The target is the enoyl-[acyl-carrier-protein] reductase [NADH] FabI from Pseudomonadota.

Target sequence: MLTPLPVKASKLLHDISSYSFVAMAKACRSMLNPGSALLTLSYLGAERAIPNYNVMGLAKASLEANVRYMANAMGPEGVRVNAISAGPIRTLAASGIKDFRKMLAHCEAVTPIRRTVTIEDVGNSAAFLCSDLSAGISGEVVHVDGGFSIAAMNELELK

Starting minibinder sequence: DKEPNEIIFRLSGDGIEISPNMKRDPKAIKSVKEVFEELMELAKEAGDEENYNILKESKESFVKKFGDSQ

In silico complex, binder last:
Amino acid sequence: MLTPLPVKASKLLHDISSYSFVAMAKACRSMLNPGSALLTLSYLGAERAIPNYNVMGLAKASLEANVRYMANAMGPEGVRVNAISAGPIRTLAASGIKDFRKMLAHCEAVTPIRRTVTIEDVGNSAAFLCSDLSAGISGEVVHVDGGFSIAAMNELELK
Amino acid sequence: DKEPNEIIFRLSGDGIEISPNMKRDPKAIKSVKEVFEELMELAKEAGDEENYNILKESKESFVKKFGDSQ
Repeated sequence: MLTPLPVKASKLLHDISSYSFVAMAKACRSMLNPGSALLTLSYLGAERAIPNYNVMGLAKASLEANVRYMANAMGPEGVRVNAISAGPIRTLAASGIKDFRKMLAHCEAVTPIRRTVTIEDVGNSAAFLCSDLSAGISGEVVHVDGGFSIAAMNELELK
Repeated sequence: DKEPNEIIFRLSGDGIEISPNMKRDPKAIKSVKEVFEELMELAKEAGDEENYNILKESKESFVKKFGDSQ
């Protein structure tokens, strides 16, 4: 082991996060009716606030790629597959992380809508993506982050 | 059965949520139980007691809703 235990544990968490969505979807595939929607959720804040962020970033990238491949494979059966990439959300799990409040304040300042998203924002988008209102959306990663992910120029301006 | 299903996957926190209206397919129910067991073993190997317990509870909830597929 060239690194502390957290790096090894983070690699296995990467495998669980990415694997579980695919494995469970395949296992329940024959139980799905036409018009069904599969949705996976990830929280950017939880990933950024946890040590070994780069490992969680790889898990997220793998999960999002799997969303595209699954959407293509299951589309003919009437099944849509999407993901939400959520911005930081204040939660009990995140409240124990040392610099989370500082990170959250920074995100608010640089986010185009000048606030971080809420659990209600994510829940409303999830309801939409699971409903017939989004029947034309599949294989998509929807950023529910107030525009944070496209605002890299604002971060450069704040240096 | 033609009623649409919703499946929302959350790892960590509340576990894996599966719609109770899914078709009862004994082969698929068995496969889902096996996936839970596989994920539990991965969590055990990682020393992740919290996710192991969440997965165990999710599996028990699934079995309660869909029963034994044997």

All structures and outcomes here are computed predictions, untested by experiment.

## Round 1: I7Y/E38W

Q: Binder I7, in the first strand, rests against target L32 and L38 and forms backbone hydrogen bonds with A37 and L39. Binder E38, in the first helix, hydrogen-bonds to target Y19. Should we expect I7Y/E38W to keep, gain or lose binding?

A: It is predicted to lose binding, with no reliable pose. Either ring may be too bulky for its site. The starting design stays.

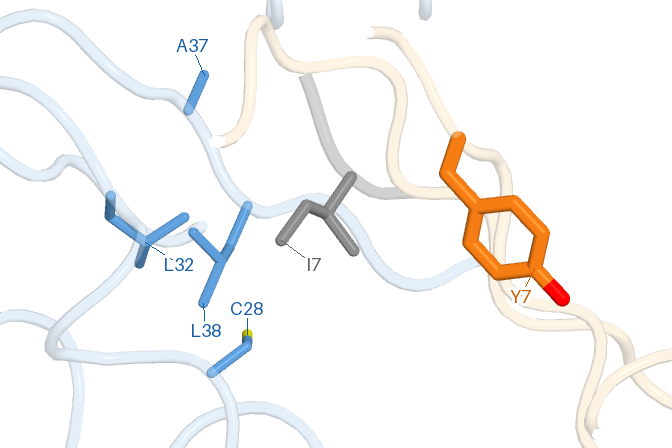
I7Y laid onto the earlier pose, with the old side chain gray, the new one orange and target C28, L32, A37 and L38 blue. In every panel, a dashed line is a polar contact in that particular model; some don't hold up in repeat predictions, and the text doesn't count them.

## Round 2: E6Y/S31D/L42M

Q: Consider E6Y/S31D/L42M. On the binder's strand, E6 touches target C130; on its helix, S31 meets target A27 and L42 meets target I16 and Y19. Does predicted binding rise, fall or hold?

A: It rises, and all three mutations carry forward. Each keeps its partners, although some contacts with target M31 disappear elsewhere. Tyrosine and flexible methionine may fit their largely nonpolar neighbors better, but no single mutation can take the credit.

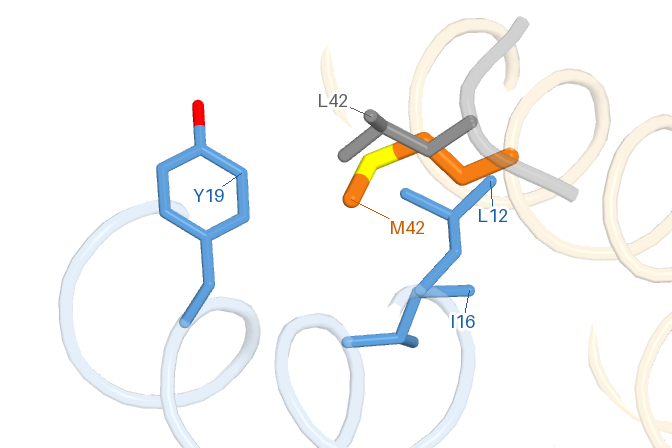
L42M beside target L12, I16 and Y19.

## Round 3: M22F/N51F

Q: Binder M22, in a loop, nestles against target C28, M31 and L32. Binder N51, in the second helix, has no regular partner. Is M22F/N51F bad news for binding?

A: Yes, predicted binding suffers, and the pair is dropped. No convincing complex emerges. A rigid ring may fit poorly where methionine can bend, though N51F could also be responsible.

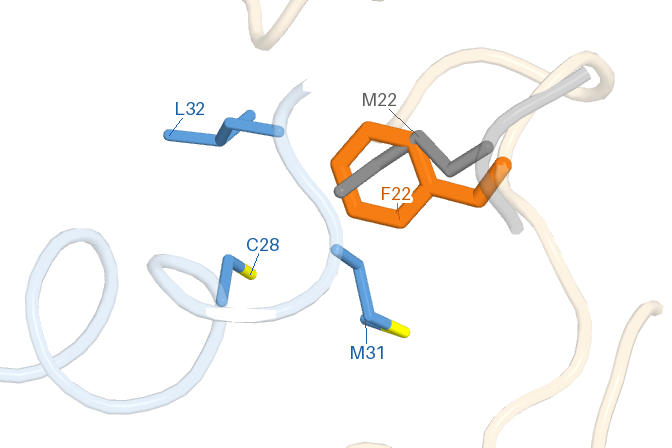
M22F near target C28, M31 and L32.

## Round 4: I7W/L11Y

Q: Binder I7 now touches target C28, L32 and L38, while L11, farther along the binder's strand, meets target S20. Where does I7W/L11Y land relative to the best design so far?

A: Below it in the predictions, with its placement uncertain. Both variants with an aromatic at position 7 fare worse, suggesting limited room, although neither tests that mutation alone.

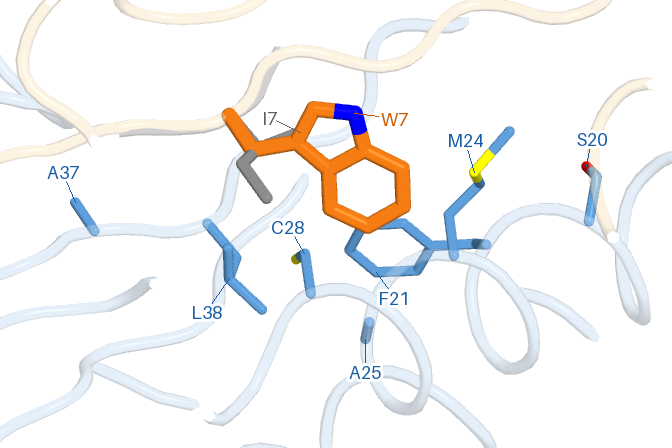
I7W among target F21, M24, A25, C28 and L38.

## Round 5: E38L/D48H

Q: Binder E38 lies against target Y19 and hydrogen-bonds to it, and the binder's loop residue D48 touches target L13. Is E38L/D48H expected to keep, gain or lose binding?

A: It is expected to lose binding, and has no dependable pose. Leucine, like tryptophan earlier, cannot accept a side-chain hydrogen bond from tyrosine, which may contribute.

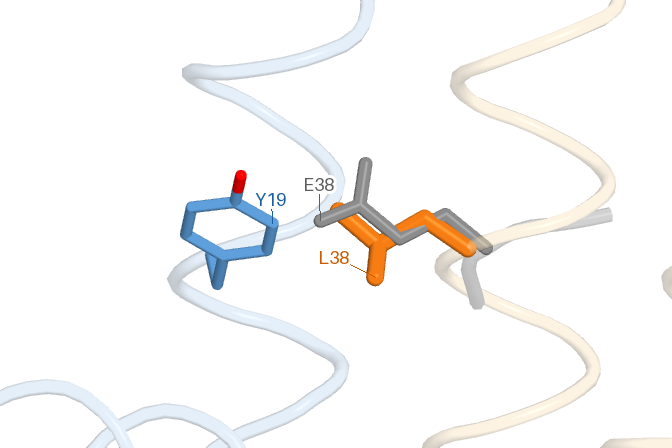
E38L next to target Y19.

## Round 6: F9I/R10E/L11F

Q: Consider F9I/R10E/L11F in the binder's strand. F9 touches target F21, M24 and T40 and pairs with the backbone of target L39 and L41. Binder R10 and L11 meet target L41 and S20, respectively. Does this raise, lower or preserve binding?

A: It roughly preserves predicted binding and is not adopted. I9 still reaches target F21 and M24, E10 keeps target L41, and F11 only grazes target L13 and S20. Isoleucine seems able to cover the same greasy patch, despite losing the backbone bond to target L41.

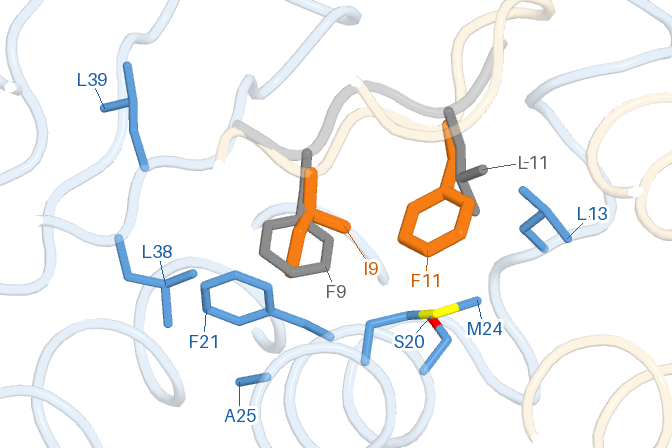
F9I and L11F with target L13, S20, F21 and M24.

## Round 7: M22K/A28Y

Q: Binder M22 and helix residue A28 both lean on target M31, and M22 also reaches target C28 and L32. Does M22K/A28Y spell trouble?

A: Yes, modelled binding weakens, leaving no trustworthy pose. Tyrosine may crowd target M31, or lysine may cost nonpolar contact that this design needs.

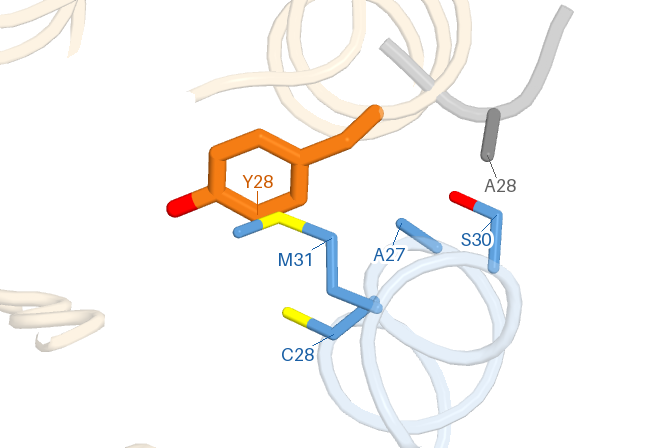
A28Y near target A27, C28, S30 and M31.

## Round 8: I8Y/F9E

Q: Binder I8 contacts target L39 and C130, while binder F9 sits against target F21, M24 and T40. Where does I8Y/F9E land against the best design so far?

A: It is predicted to fall below it and cannot be placed reliably. Burying glutamate's charge among hydrophobic side chains is a plausible cause, though tyrosine's bulk may also matter.

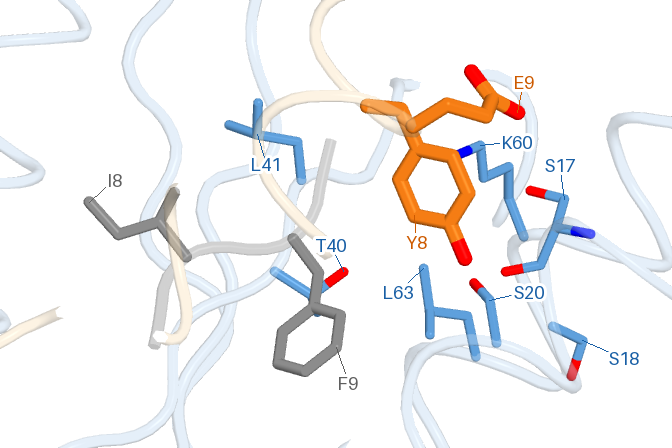
I8Y and F9E laid onto the earlier pose, near target S17, S20, T40 and L41.

## Round 9: K2L/D25L

Q: In the binder's loops, K2 brushes target N33, and D25 hydrogen-bonds to target S30 and touches target M31. Is K2L/D25L likely to keep, gain or lose binding?

A: The prediction is a loss, with no clear docking arrangement. Leucine cannot make aspartate's hydrogen bond, but without a pose the cause remains open.

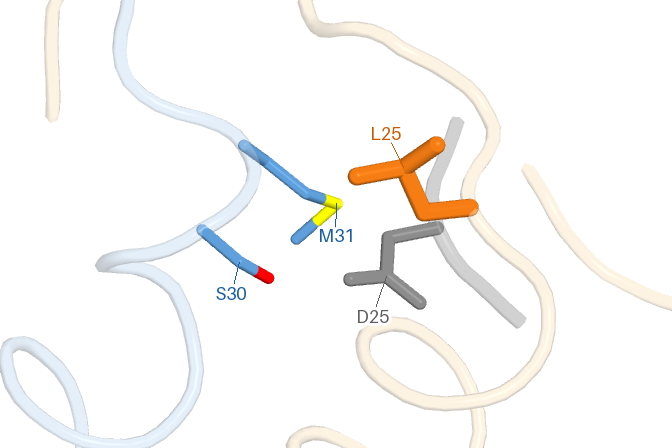
D25L beside target S30 and M31.

## Round 10: R24M/N51R

Q: Consider R24M/N51R. Neither the binder's loop residue R24 nor its helix residue N51 touches the target consistently. Does predicted binding rise, fall or hold?

A: It rises sharply, and both mutations are kept. Binder M24 settles against target M31, while R51 skims target L13 and I16. The pose shifts, bringing binder Y6 to target A37 and binder F9 to target A25 and C28, at the cost of some other contacts. The methionine pairing and the reseated strand may both help.

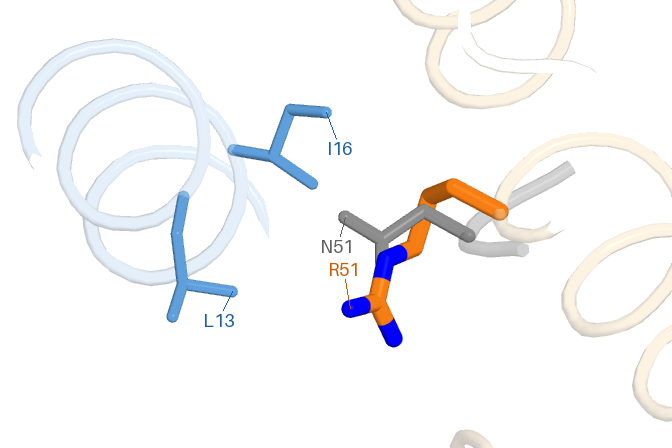
N51R near target L13 and I16, with the old binder laid onto the new pose.

## Round 11: F9G/L11F/D25S

Q: Binder F9 now contacts target F21, M24, A25, C28 and T40. Binder L11 touches target F21, and binder D25 hydrogen-bonds to target S30. Is F9G/L11F/D25S bad news?

A: Yes, predicted binding suffers badly. In a shifted pose, G9 retains backbone bonds to target L39 and L41 but none of the packing. F11 meets target L41, and S25 meets target M31. Since L11F appeared in a neutral variant earlier, the missing side chain at 9 is the leading suspect.

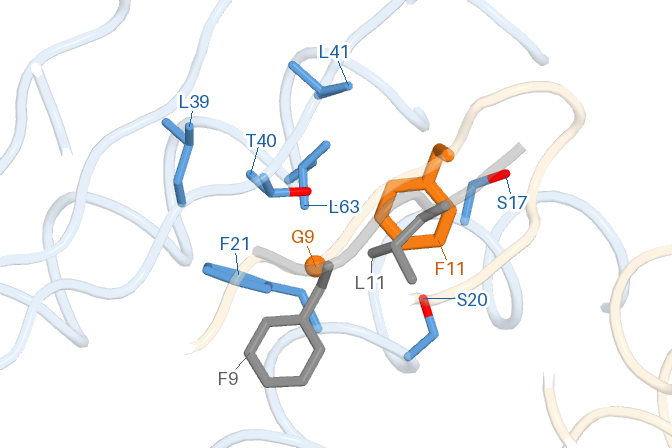
F9G and L11F with target F21, L39, T40 and L41.

## Round 12: F9I/D25K

Q: Binder F9 covers the patch around target F21 and M24, and binder D25 bonds to target S30. Where does F9I/D25K land relative to the best design so far?

A: Above it in the predictions, so both mutations carry forward. I9 touches target F21, M24, A25 and L38 with its backbone bonds intact, and K25 lies against target M31. Binder K2, E3 and N5 gain contacts with target N33. These additions may explain the gain, and the bond to target S30 appears dispensable here.

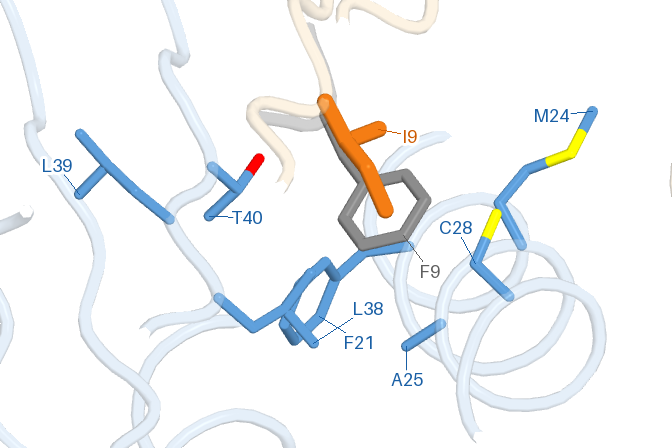
F9I among target F21, M24, A25, C28 and L38.

## Round 13: M22R/A46D

Q: Binder M22 touches target M31, and A46, on the binder's first helix, touches target L12. Should M22R/A46D keep, gain or lose binding?

A: It is expected to bind about as well, and is not adopted. R22 only brushes target M31, D46 has no lasting partner, and the binder's N-terminal contacts rearrange. Perhaps a charge at 22 is tolerable now that binder M24 and K25 also cover target M31.

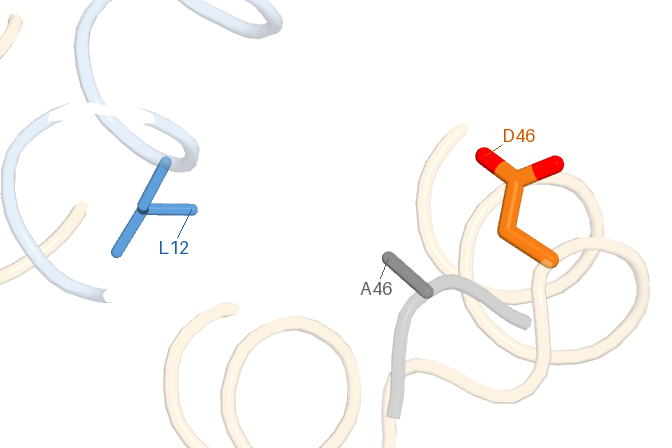
A46D near target L12.

## Round 14: Y6E/R10Y/I18L

Q: Consider Y6E/R10Y/I18L. Binder Y6 touches target A37 and C130, binder R10 meets target Y43, and I18, in the binder's second strand, meets target M24. Does this raise, lower or preserve binding?

A: It lowers predicted binding greatly. E6 keeps target C130 but loses A37, Y10 moves to target L41, and L18 retains target M24. Binder N5 also loses contacts with target N33 and S36. Together with round 2, this suggests tyrosine suits position 6 better than glutamate, though neither round isolates it.

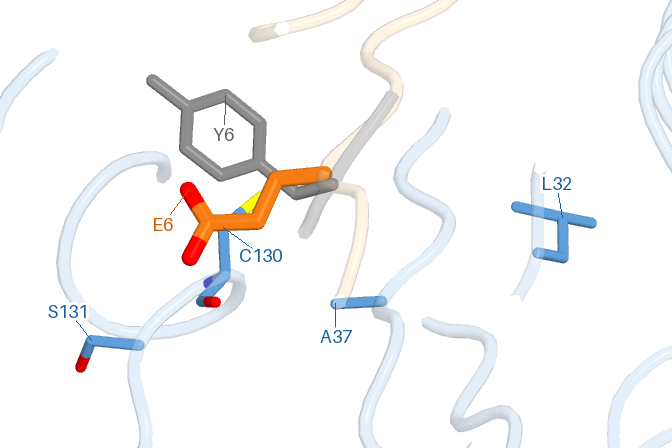
Y6E beside target L32, A37, C130 and S131.

## Round 15: Y6L/L39I

Q: Binder Y6 rests on target A37 and C130, and the binder's helix residue L39 on target Y19 and S20. Is Y6L/L39I bad news?

A: Yes, computed binding drops. L6 keeps both partners, but I39 loses target S20, binder N5 slips from target N33, and binder I7 from target M31. Both replacements are hydrophobic, so shape probably matters too.

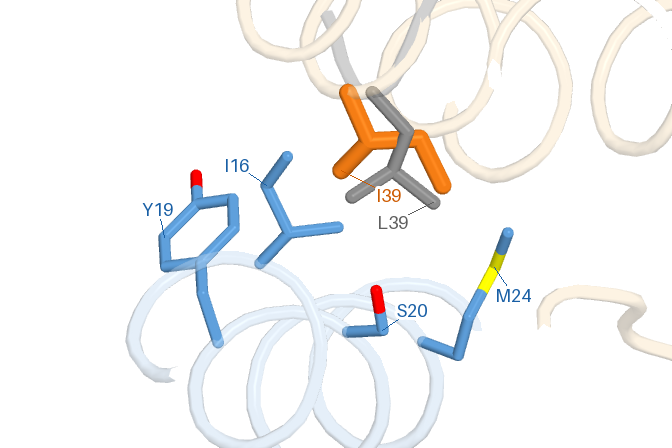
L39I near target I16, Y19, S20 and M24.

## Round 16: E3I/I9P

Q: Binder E3 makes a backbone hydrogen bond to target N33. Binder I9 fills the patch around target F21 and pairs with target L39 and L41. Where does E3I/I9P land against the best design so far?

A: Far below it, with no credible predicted pose. Proline lacks a backbone NH and distorts strands, so it probably disrupts the pairing.

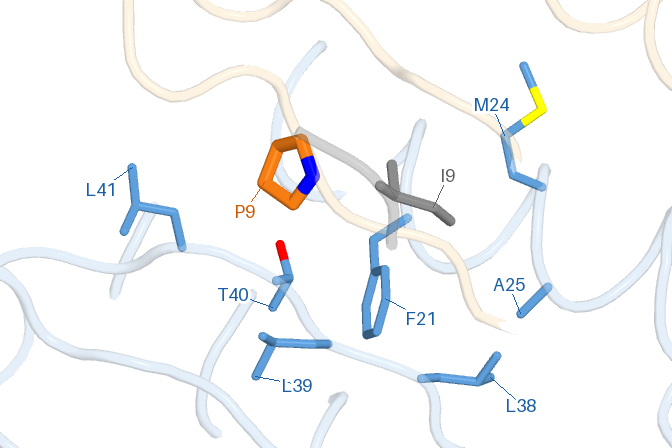
I9P with target F21, M24, L39, T40 and L41.

## What the predictions favor

The best design overall comes from round 12 and carries E6Y/F9I/R24M/D25K/S31D/L42M/N51R. Its predicted binding is far better than the start's, and its interface is modelled with confidence.

Final sequence: DKEPNYIIIRLSGDGIEISPNMKMKPKAIKDVKEVFEELMEMAKEAGDEERYNILKESKESFVKKFGDSQ

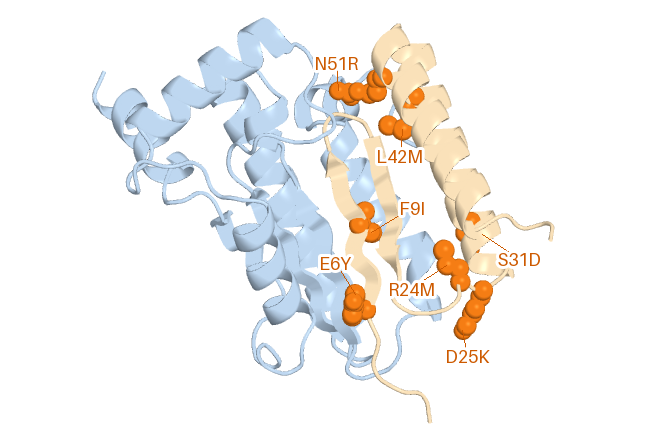
The final complex, with the target pale blue, the binder pale orange and side chains that differ from the start as orange spheres.

Because mutations came in groups, individual preferences are inferences. The predictions favor a binder strand whose positions 7, 9 and 11 pair with the target's backbone from A37 to Y43. That strand does best with tyrosine at 6, isoleucine at 7 and 8, and isoleucine or phenylalanine at 9 to cover target F21 and M24.

On the binder's first helix, the favored design places hydrophobic V32, V35 and F36 against target M24, while binder L39, M42 and hydrogen-bonding E38 surround target Y19. Long, flexible loop side chains at binder positions 22, 24 and 25 cover target M31, and binder R51 reaches target I16.

The predictions argue against aromatics at binder position 7, glycine, proline or glutamate at 9, and hydrophobic replacements for E38.